User: How does this starting nanobody sit on its target, the bacterial circadian clock protein KaiB?

Target: MYELYLFIAGDSPKSRQALANIQRLTEHHLAGRYTLTVVDIQQHPERAQEEGLIGVPMLLKKSPGLVRRLVGDLSDQERVLKALGLA

Starting design: EVQLVESGGGLVQPGGSLTLSCAASGSIFSLYHMAWYRQAPGKKRELVAGIGVDGNTFYMDSVKGRFTISRDNAKNSVYLQMNSLRAEDTAVYYCAALDPWAEEQPLYWGQGTLVTVSS

A model of the two together, with the target as the first chain:
């Protein structure tokens, strides 16, 4: 079971693109095997420092395996798959 | 472990400019992603801008176009150029370093430098 978080700051084009990219990827590769939580740090600014954000949007894979942090719109699907251990 | 010291804060009028500096020591600076956070009175600390080891930058929308983050690995320093300052930019500004291999407590913090934007 993959535990995934996507950190965003409001409704920006990069945030919308990152969400679309991760939703498509997880539906294709991880159907039924993941949780994805979207956290808006404009509403929860404390989460930025707790999770170690240097930028948004950011994907956090908290489990399984090593913690991985990917900043950006997640458009490089091969890089995202490698970070998730799927490529 | 990295140690961070901020400087450059002060009192400035709305519309003014200020440059913050953060000097790093103790570890190899070039291996850390760097960021500026700020904390206004009565509010929680918030991300302002970040710069990766590769030089890629990020800005929160509230400061985009007004603030510029940069780093100089030869001087073990990160900078925040703040232009067109507004009253809502008043805060203690903190330099932060992310160890990319840390799984717990991922950020190291400086002591902070106060920026006051007031007429």
């Amino acid at each position: 079971m993959y535990e995934l978080y996507l950190f965003i700051a409001g409704d920006s084009p990069k945030s919308r693109q990152a969400l679309a990219n991760i939703q498509r990827l997880t539906e294709h590769h991880l159907a039924g095997r993941y949780t994805l939580t979207v956290v808006d740090i404009q509403q929860h600014p404390e989460r930025a420092q707790e999770e170690g954000l240097i930028g948004v949007p950011m994907l956090l894979k908290k489990s399984p395996g090593l913690v991985r942090r990917l900043v950006g719109d997640l458009s490089d699907q091969e890089r995202v798959l490698k970070a998730l251990g799927l490529a | 472990e990295v140690q961070l010291v901020e400087s450059g804060g002060g009192l400035v009028q709305p519309g003014g400019s200020l440059t913050l500096s953060c000097a790093a020591s103790g570890s190899i600076f070039s291996l850390y992603h760097m960021a500026w956070y700020r904390q206004a009175p009565g509010k929680k600390r918030e991300l302002v801008a970040g710069i990766g080891v590769d030089g890629n930058t990020f800005y929160m929308d509230s400061v985009k176009g007004r603030f510029t983050i940069s780093r100089d690995n030869a001087k073990n320093s990160v900078y925040l150029q703040m232009n067109s300052l507004r009253a809502e930019d008043t805060a203690v500004y903190y330099c932060a370093a992310l160890d990319p291999w840390a799984e717990e407590q991922p950020l190291y913090w400086g002591q902070g430098t106060l920026v006051t934007v007031s007429s």

Reply: Every structure and binding outcome here is computed from a modelled interface, not measured. Numbering is sequential along each chain. The binder's His33, Ala35, Leu47 and Leu98 surround target Ile54, in a loop. Framework Tyr37 hydrogen-bonds to the target backbone at Ala48 and Leu53, while CDR3 reaches target Arg69. This design is the first baseline.

User: Does replacing binder Phe58 with Trp gain or lose affinity?

Reply: Phe58, in CDR2, rests on target Gly55 and Val56. The mutant loses much predicted affinity and has no reliable pose. The double ring is probably too large here.

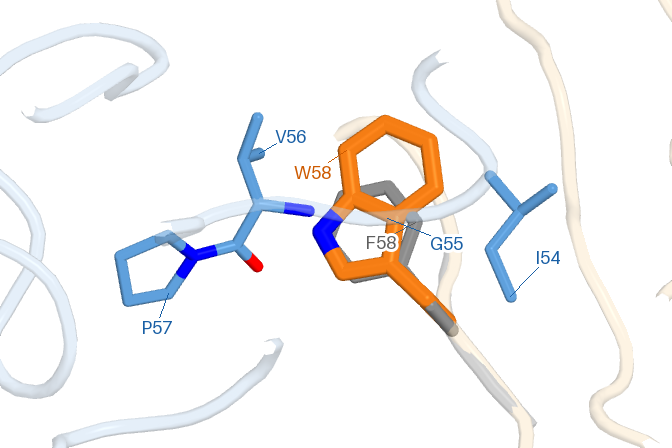
Phe58 to Trp, overlaid on the baseline pose near target Gly55 and Val56, with the old side chain gray, the new orange and target residues blue. Here and below, any dashes link polar atoms that lie close in one sampled model; a bond that most other predictions lack is treated as absent in the text.

User: Do Leu98 to Trp, Pro106 to Thr and Leu107 to Trp together disrupt association?

Reply: In CDR3, Leu98 touches target Ile54, Pro106 target Gly52, and Leu107 target Gln49 and Gly52. Yes, predicted association is disrupted, and the pose is uncertain. Two tryptophans may crowd the target loop, though no single replacement can be blamed.

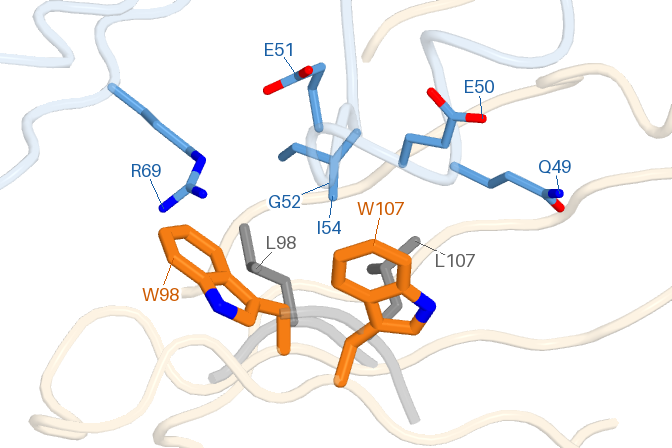
Leu98 to Trp and Leu107 to Trp, overlaid on the baseline pose near target Gln49, Gly52 and Ile54.

User: How does Ala102 to Tyr look for binding?

Reply: This CDR3 alanine's backbone hydrogen-bonds to target Arg69. The outlook is poor: predicted binding deteriorates sharply, with no dependable pose. The loop may have no room for a ring.

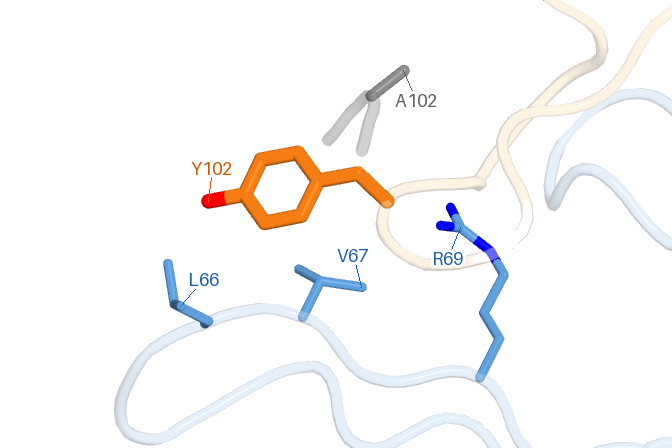
Ala102 to Tyr, overlaid on the baseline pose near target Leu66, Val67 and Arg69.

User: Does Ala102 to Trp gain or lose affinity?

Reply: Starting from that same bond to target Arg69, it loses heavily in predicted affinity. Again no clear pose emerges, suggesting that this position needs a small residue.

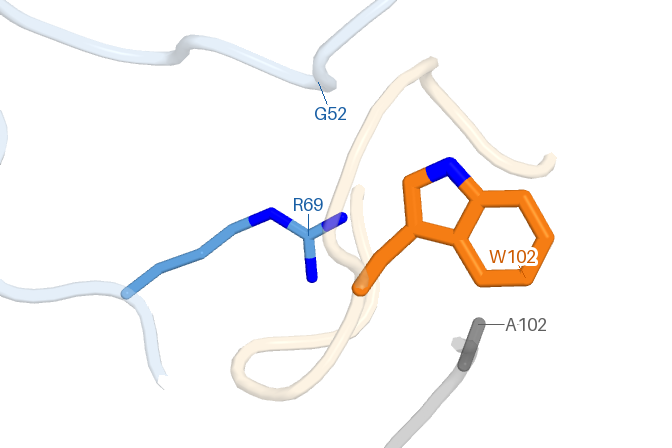
Ala102 to Trp, overlaid on the baseline pose near target Gly52 and Arg69.

User: Does Pro106 to Arg disrupt association?

Reply: Pro106 lies against target Gly52. No, predicted association is promoted, and this becomes the baseline. Arg106 makes no lasting contact, but the pose shifts. Binder His33 reaches target Val71, binder Asp61 meets target Gln42, and binder Lys44 pairs with target Glu50, while some contacts go, including binder Ala102's bond to target Arg69. Removing proline may let CDR3 settle differently.

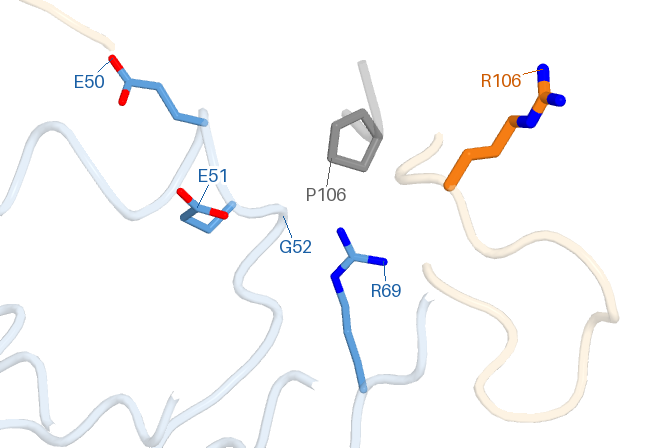
Pro106 to Arg, near target Glu50, Glu51 and Gly52.

User: How do Phe58 to Leu, Leu98 to Val and Glu103 to Tyr look together?

Reply: Phe58 covers target Gly55 and Val56, Leu98 touches target Ile54, and Glu103's backbone, in CDR3, bonds to target Arg68. They look poor: predicted binding deteriorates greatly, and the mutant cannot be placed reliably. Shrinking two hydrophobic residues may loosen the interface, but the tyrosine could also contribute.

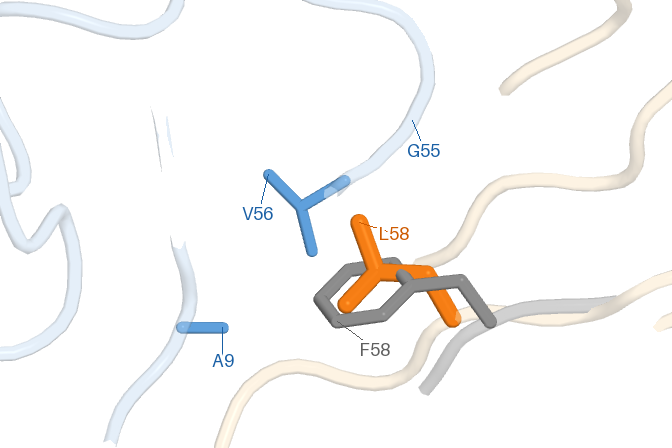
Phe58 to Leu, near target Ala9, Gly55 and Val56.

User: Does combining Asn56 to Gly, Phe58 to Met and Leu98 to Glu gain or lose affinity?

Reply: Asn56, in CDR2, grazes target Lys14, while the other two cover the target's Ile54 to Val56 stretch. The mutant loses predicted affinity. Gly56 still grazes the lysine, Met58 keeps only target Val56, and Glu98 lies on target Ile54. Losing the ring or putting charge against a hydrophobic residue could each be responsible.

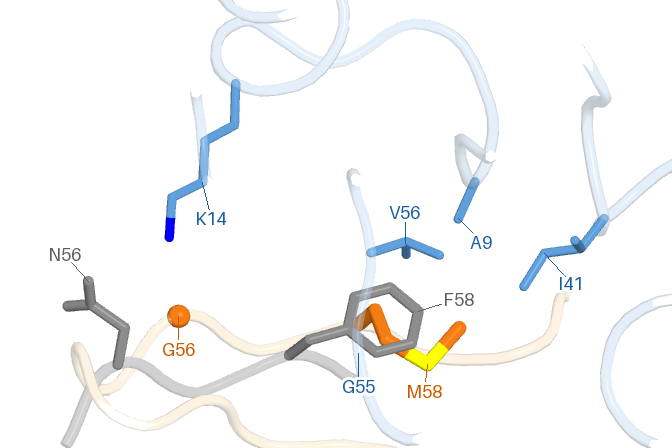
Phe58 to Met and Asn56 to Gly, near target Lys14, Gly55 and Val56.

User: Does Phe58 to Tyr disrupt association?

Reply: The original ring sits on target Gly55 and Val56. No, predicted association is essentially unaffected, so Phe stays. In a shifted pose, Tyr58 touches target Ile54, Gly55 and Val71. Contacts gained and lost elsewhere seem to balance.

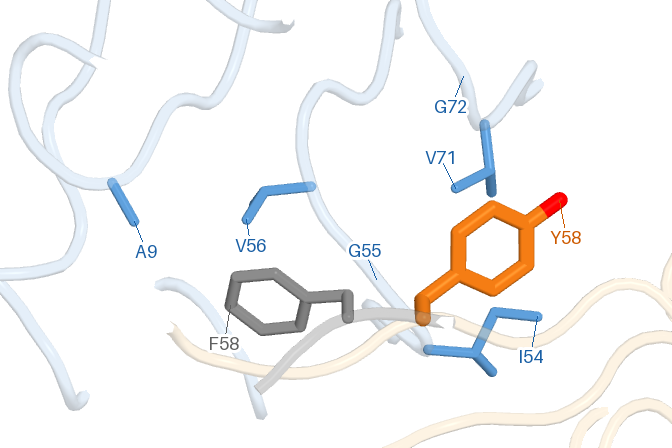
Phe58 to Tyr, near target Ile54, Gly55, Val56 and Val71.

User: How does Asn56 to Leu look?

Reply: Asn56 only brushes target Lys14. It looks unremarkable, with predicted binding about unchanged, and the baseline stands. Leu56 leans on that lysine and binder Trp101 meets target Arg79, perhaps too peripherally to matter.

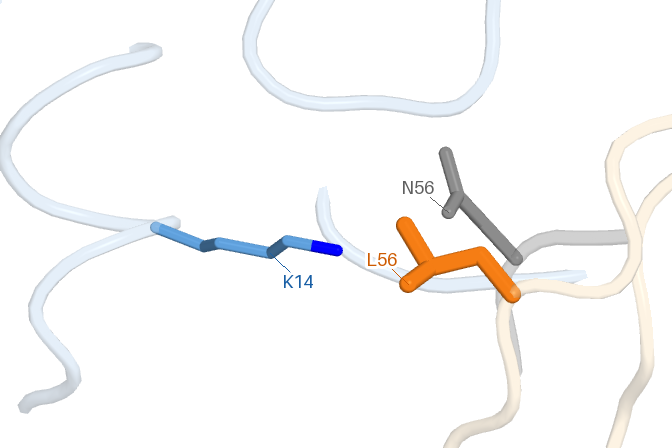
Asn56 to Leu, beside target Lys14.

User: Does Ala97 to Val gain or lose affinity?

Reply: Ala97, in CDR3, scarcely reaches target Ile54. Neither gain nor loss is predicted, so Ala stays. Valine's contact is just as marginal, which probably explains this.

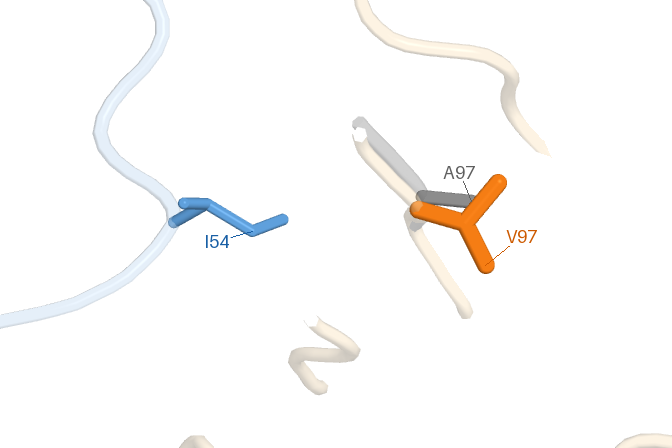
Ala97 to Val, beside target Ile54.

User: Does Phe58 to Leu alone disrupt association?

Reply: Phe58 contacts target Gly55 and Val56. Yes, predicted association is disrupted. Leucine keeps both partners, but contacts elsewhere rearrange, and the framework loses some with target Ala48, Gln49 and Glu50. A flat ring probably fits over the glycine better than a branched chain does.

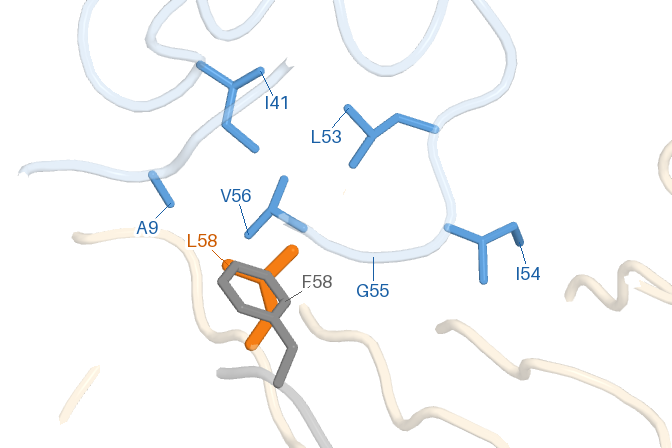
Phe58 to Leu, near target Ile54, Gly55 and Val56.

User: How does Pro100 to Glu look?

Reply: Pro100, in CDR3, has no consistent target contact. It looks promising: predicted binding improves greatly, making this the baseline. Glu100 forms a salt bridge with target Arg79, lies against target Leu70 and hydrogen-bonds to target Val71's backbone. Its own backbone bonds to target Arg68. Complementary charge and a freer backbone likely fasten CDR3 along this target strand.

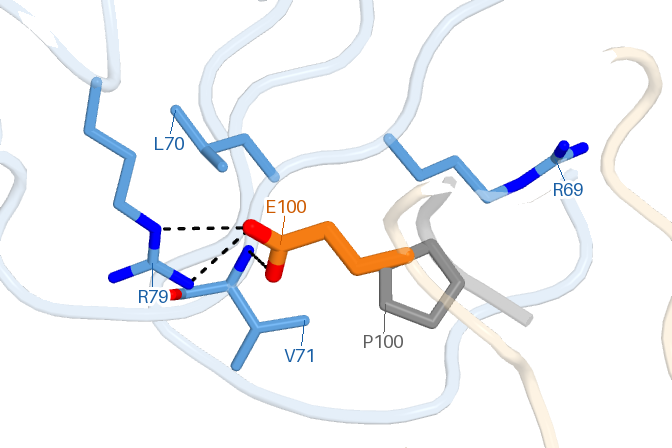
Pro100 to Glu, near target Leu70, Val71 and Arg79.

User: Do Tyr32 to Leu, Asn56 to Ser and Leu107 to Val together disrupt association?

Reply: Tyr32, in CDR1, has no stable target contact, Asn56 now rests on target Lys14, and Leu107 touches target Gly52. No, predicted association is promoted, and all three enter the baseline. Leu32 remains unengaged, Ser56 hydrogen-bonds to target Lys14, and Val107 touches target Gly52 and Ile54. Either new contact could help, but their effects cannot be separated.

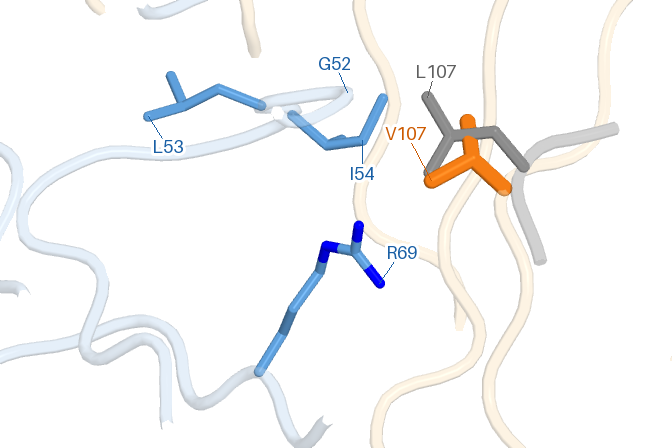
Leu107 to Val, near target Gly52 and Ile54.

User: Does Ala35 to Met disrupt association?

Reply: Ala35, in CDR1, sits against target Ile54. Yes, predicted association is severely disrupted. Met35 reaches target Ile54 and Gly55, but binder Phe58 and Val107 both lose that isoleucine. The longer chain probably fills space the target loop needs.

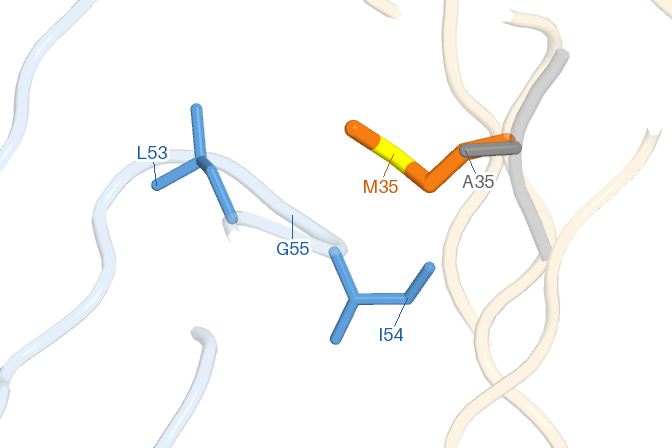
Ala35 to Met, near target Leu53, Ile54 and Gly55.

User: How does Tyr59 to Phe look?

Reply: Tyr59, in CDR2, bonds through its backbone to target Gln42. It looks unremarkable, with predicted binding much the same, so Tyr stays. Phe59 keeps the bond, suggesting that the hydroxyl is dispensable.

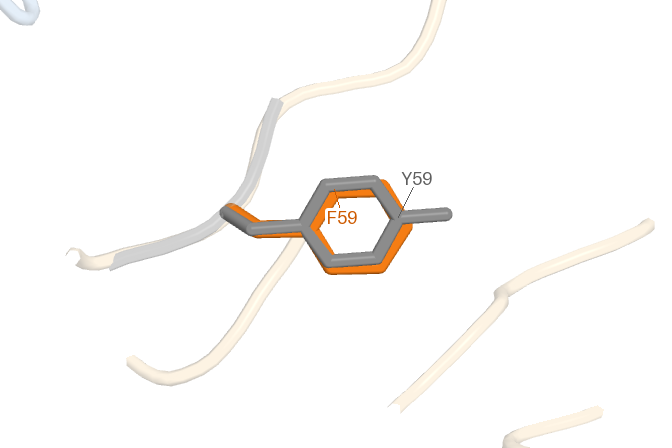
Tyr59 to Phe, with no target residue close enough to draw.

User: Does combining Asp54 to Thr, Ala96 to Asp and Val107 to Ala gain or lose affinity?

Reply: Binder Asp54, in CDR2, forms a salt bridge with target Lys14. In CDR3, Ala96 grazes target Ile54, and Val107 touches target Gly52 and Ile54. The mutant loses much predicted affinity. Thr54 and Ala107 lose those contacts, while Asp96 presses a charge against target Ile54. Any of the three could be costly.

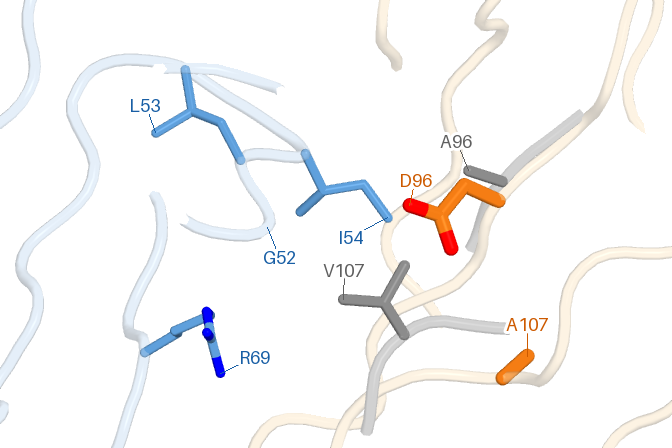
Val107 to Ala and Ala96 to Asp, near target Gly52 and Ile54.

User: Which design is best overall?

Reply: The design carrying Tyr32 to Leu, Asn56 to Ser, Pro100 to Glu, Pro106 to Arg and Leu107 to Val is predicted to bind far better than the start, with a confidently modelled interface.

Its sequence: EVQLVESGGGLVQPGGSLTLSCAASGSIFSLLHMAWYRQAPGKKRELVAGIGVDGSTFYMDSVKGRFTISRDNAKNSVYLQMNSLRAEDTAVYYCAALDEWAEEQRVYWGQGTLVTVSS

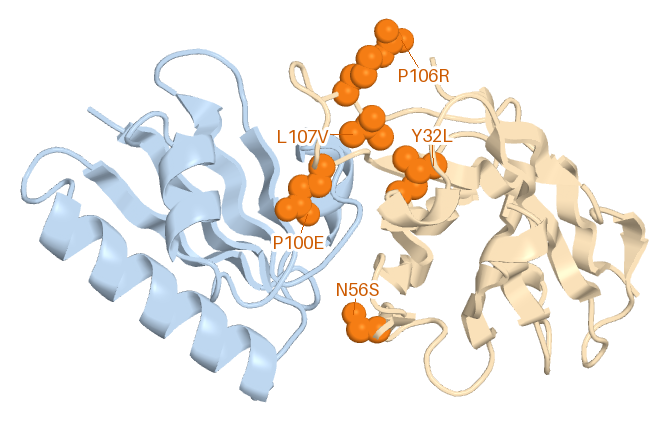
The whole final complex, with the target pale blue, the binder pale orange and side chains that differ from the start as orange spheres.

User: What does this target want from a binder?

Reply: The predictions favor a snug hydrophobic cradle for the target's Gly52 to Val56 loop, with small Ala35, aliphatic Leu98 and Val107, and Phe or Tyr at 58 on the binder. They also favor Glu at binder position 100, facing target Arg79, and Arg over Pro at binder position 106. In the best model, CDR3 hydrogen-bonds along the target's Arg68 to Val71 strand, while binder Asp54 and Ser56 give target Lys14 polar partners.

On the binder, the predictions disfavor Met at 35, large aromatics at 102, and Trp or Leu at 58. Acidic side chains against target Ile54 also look unfavorable, though that evidence comes only from combined replacements.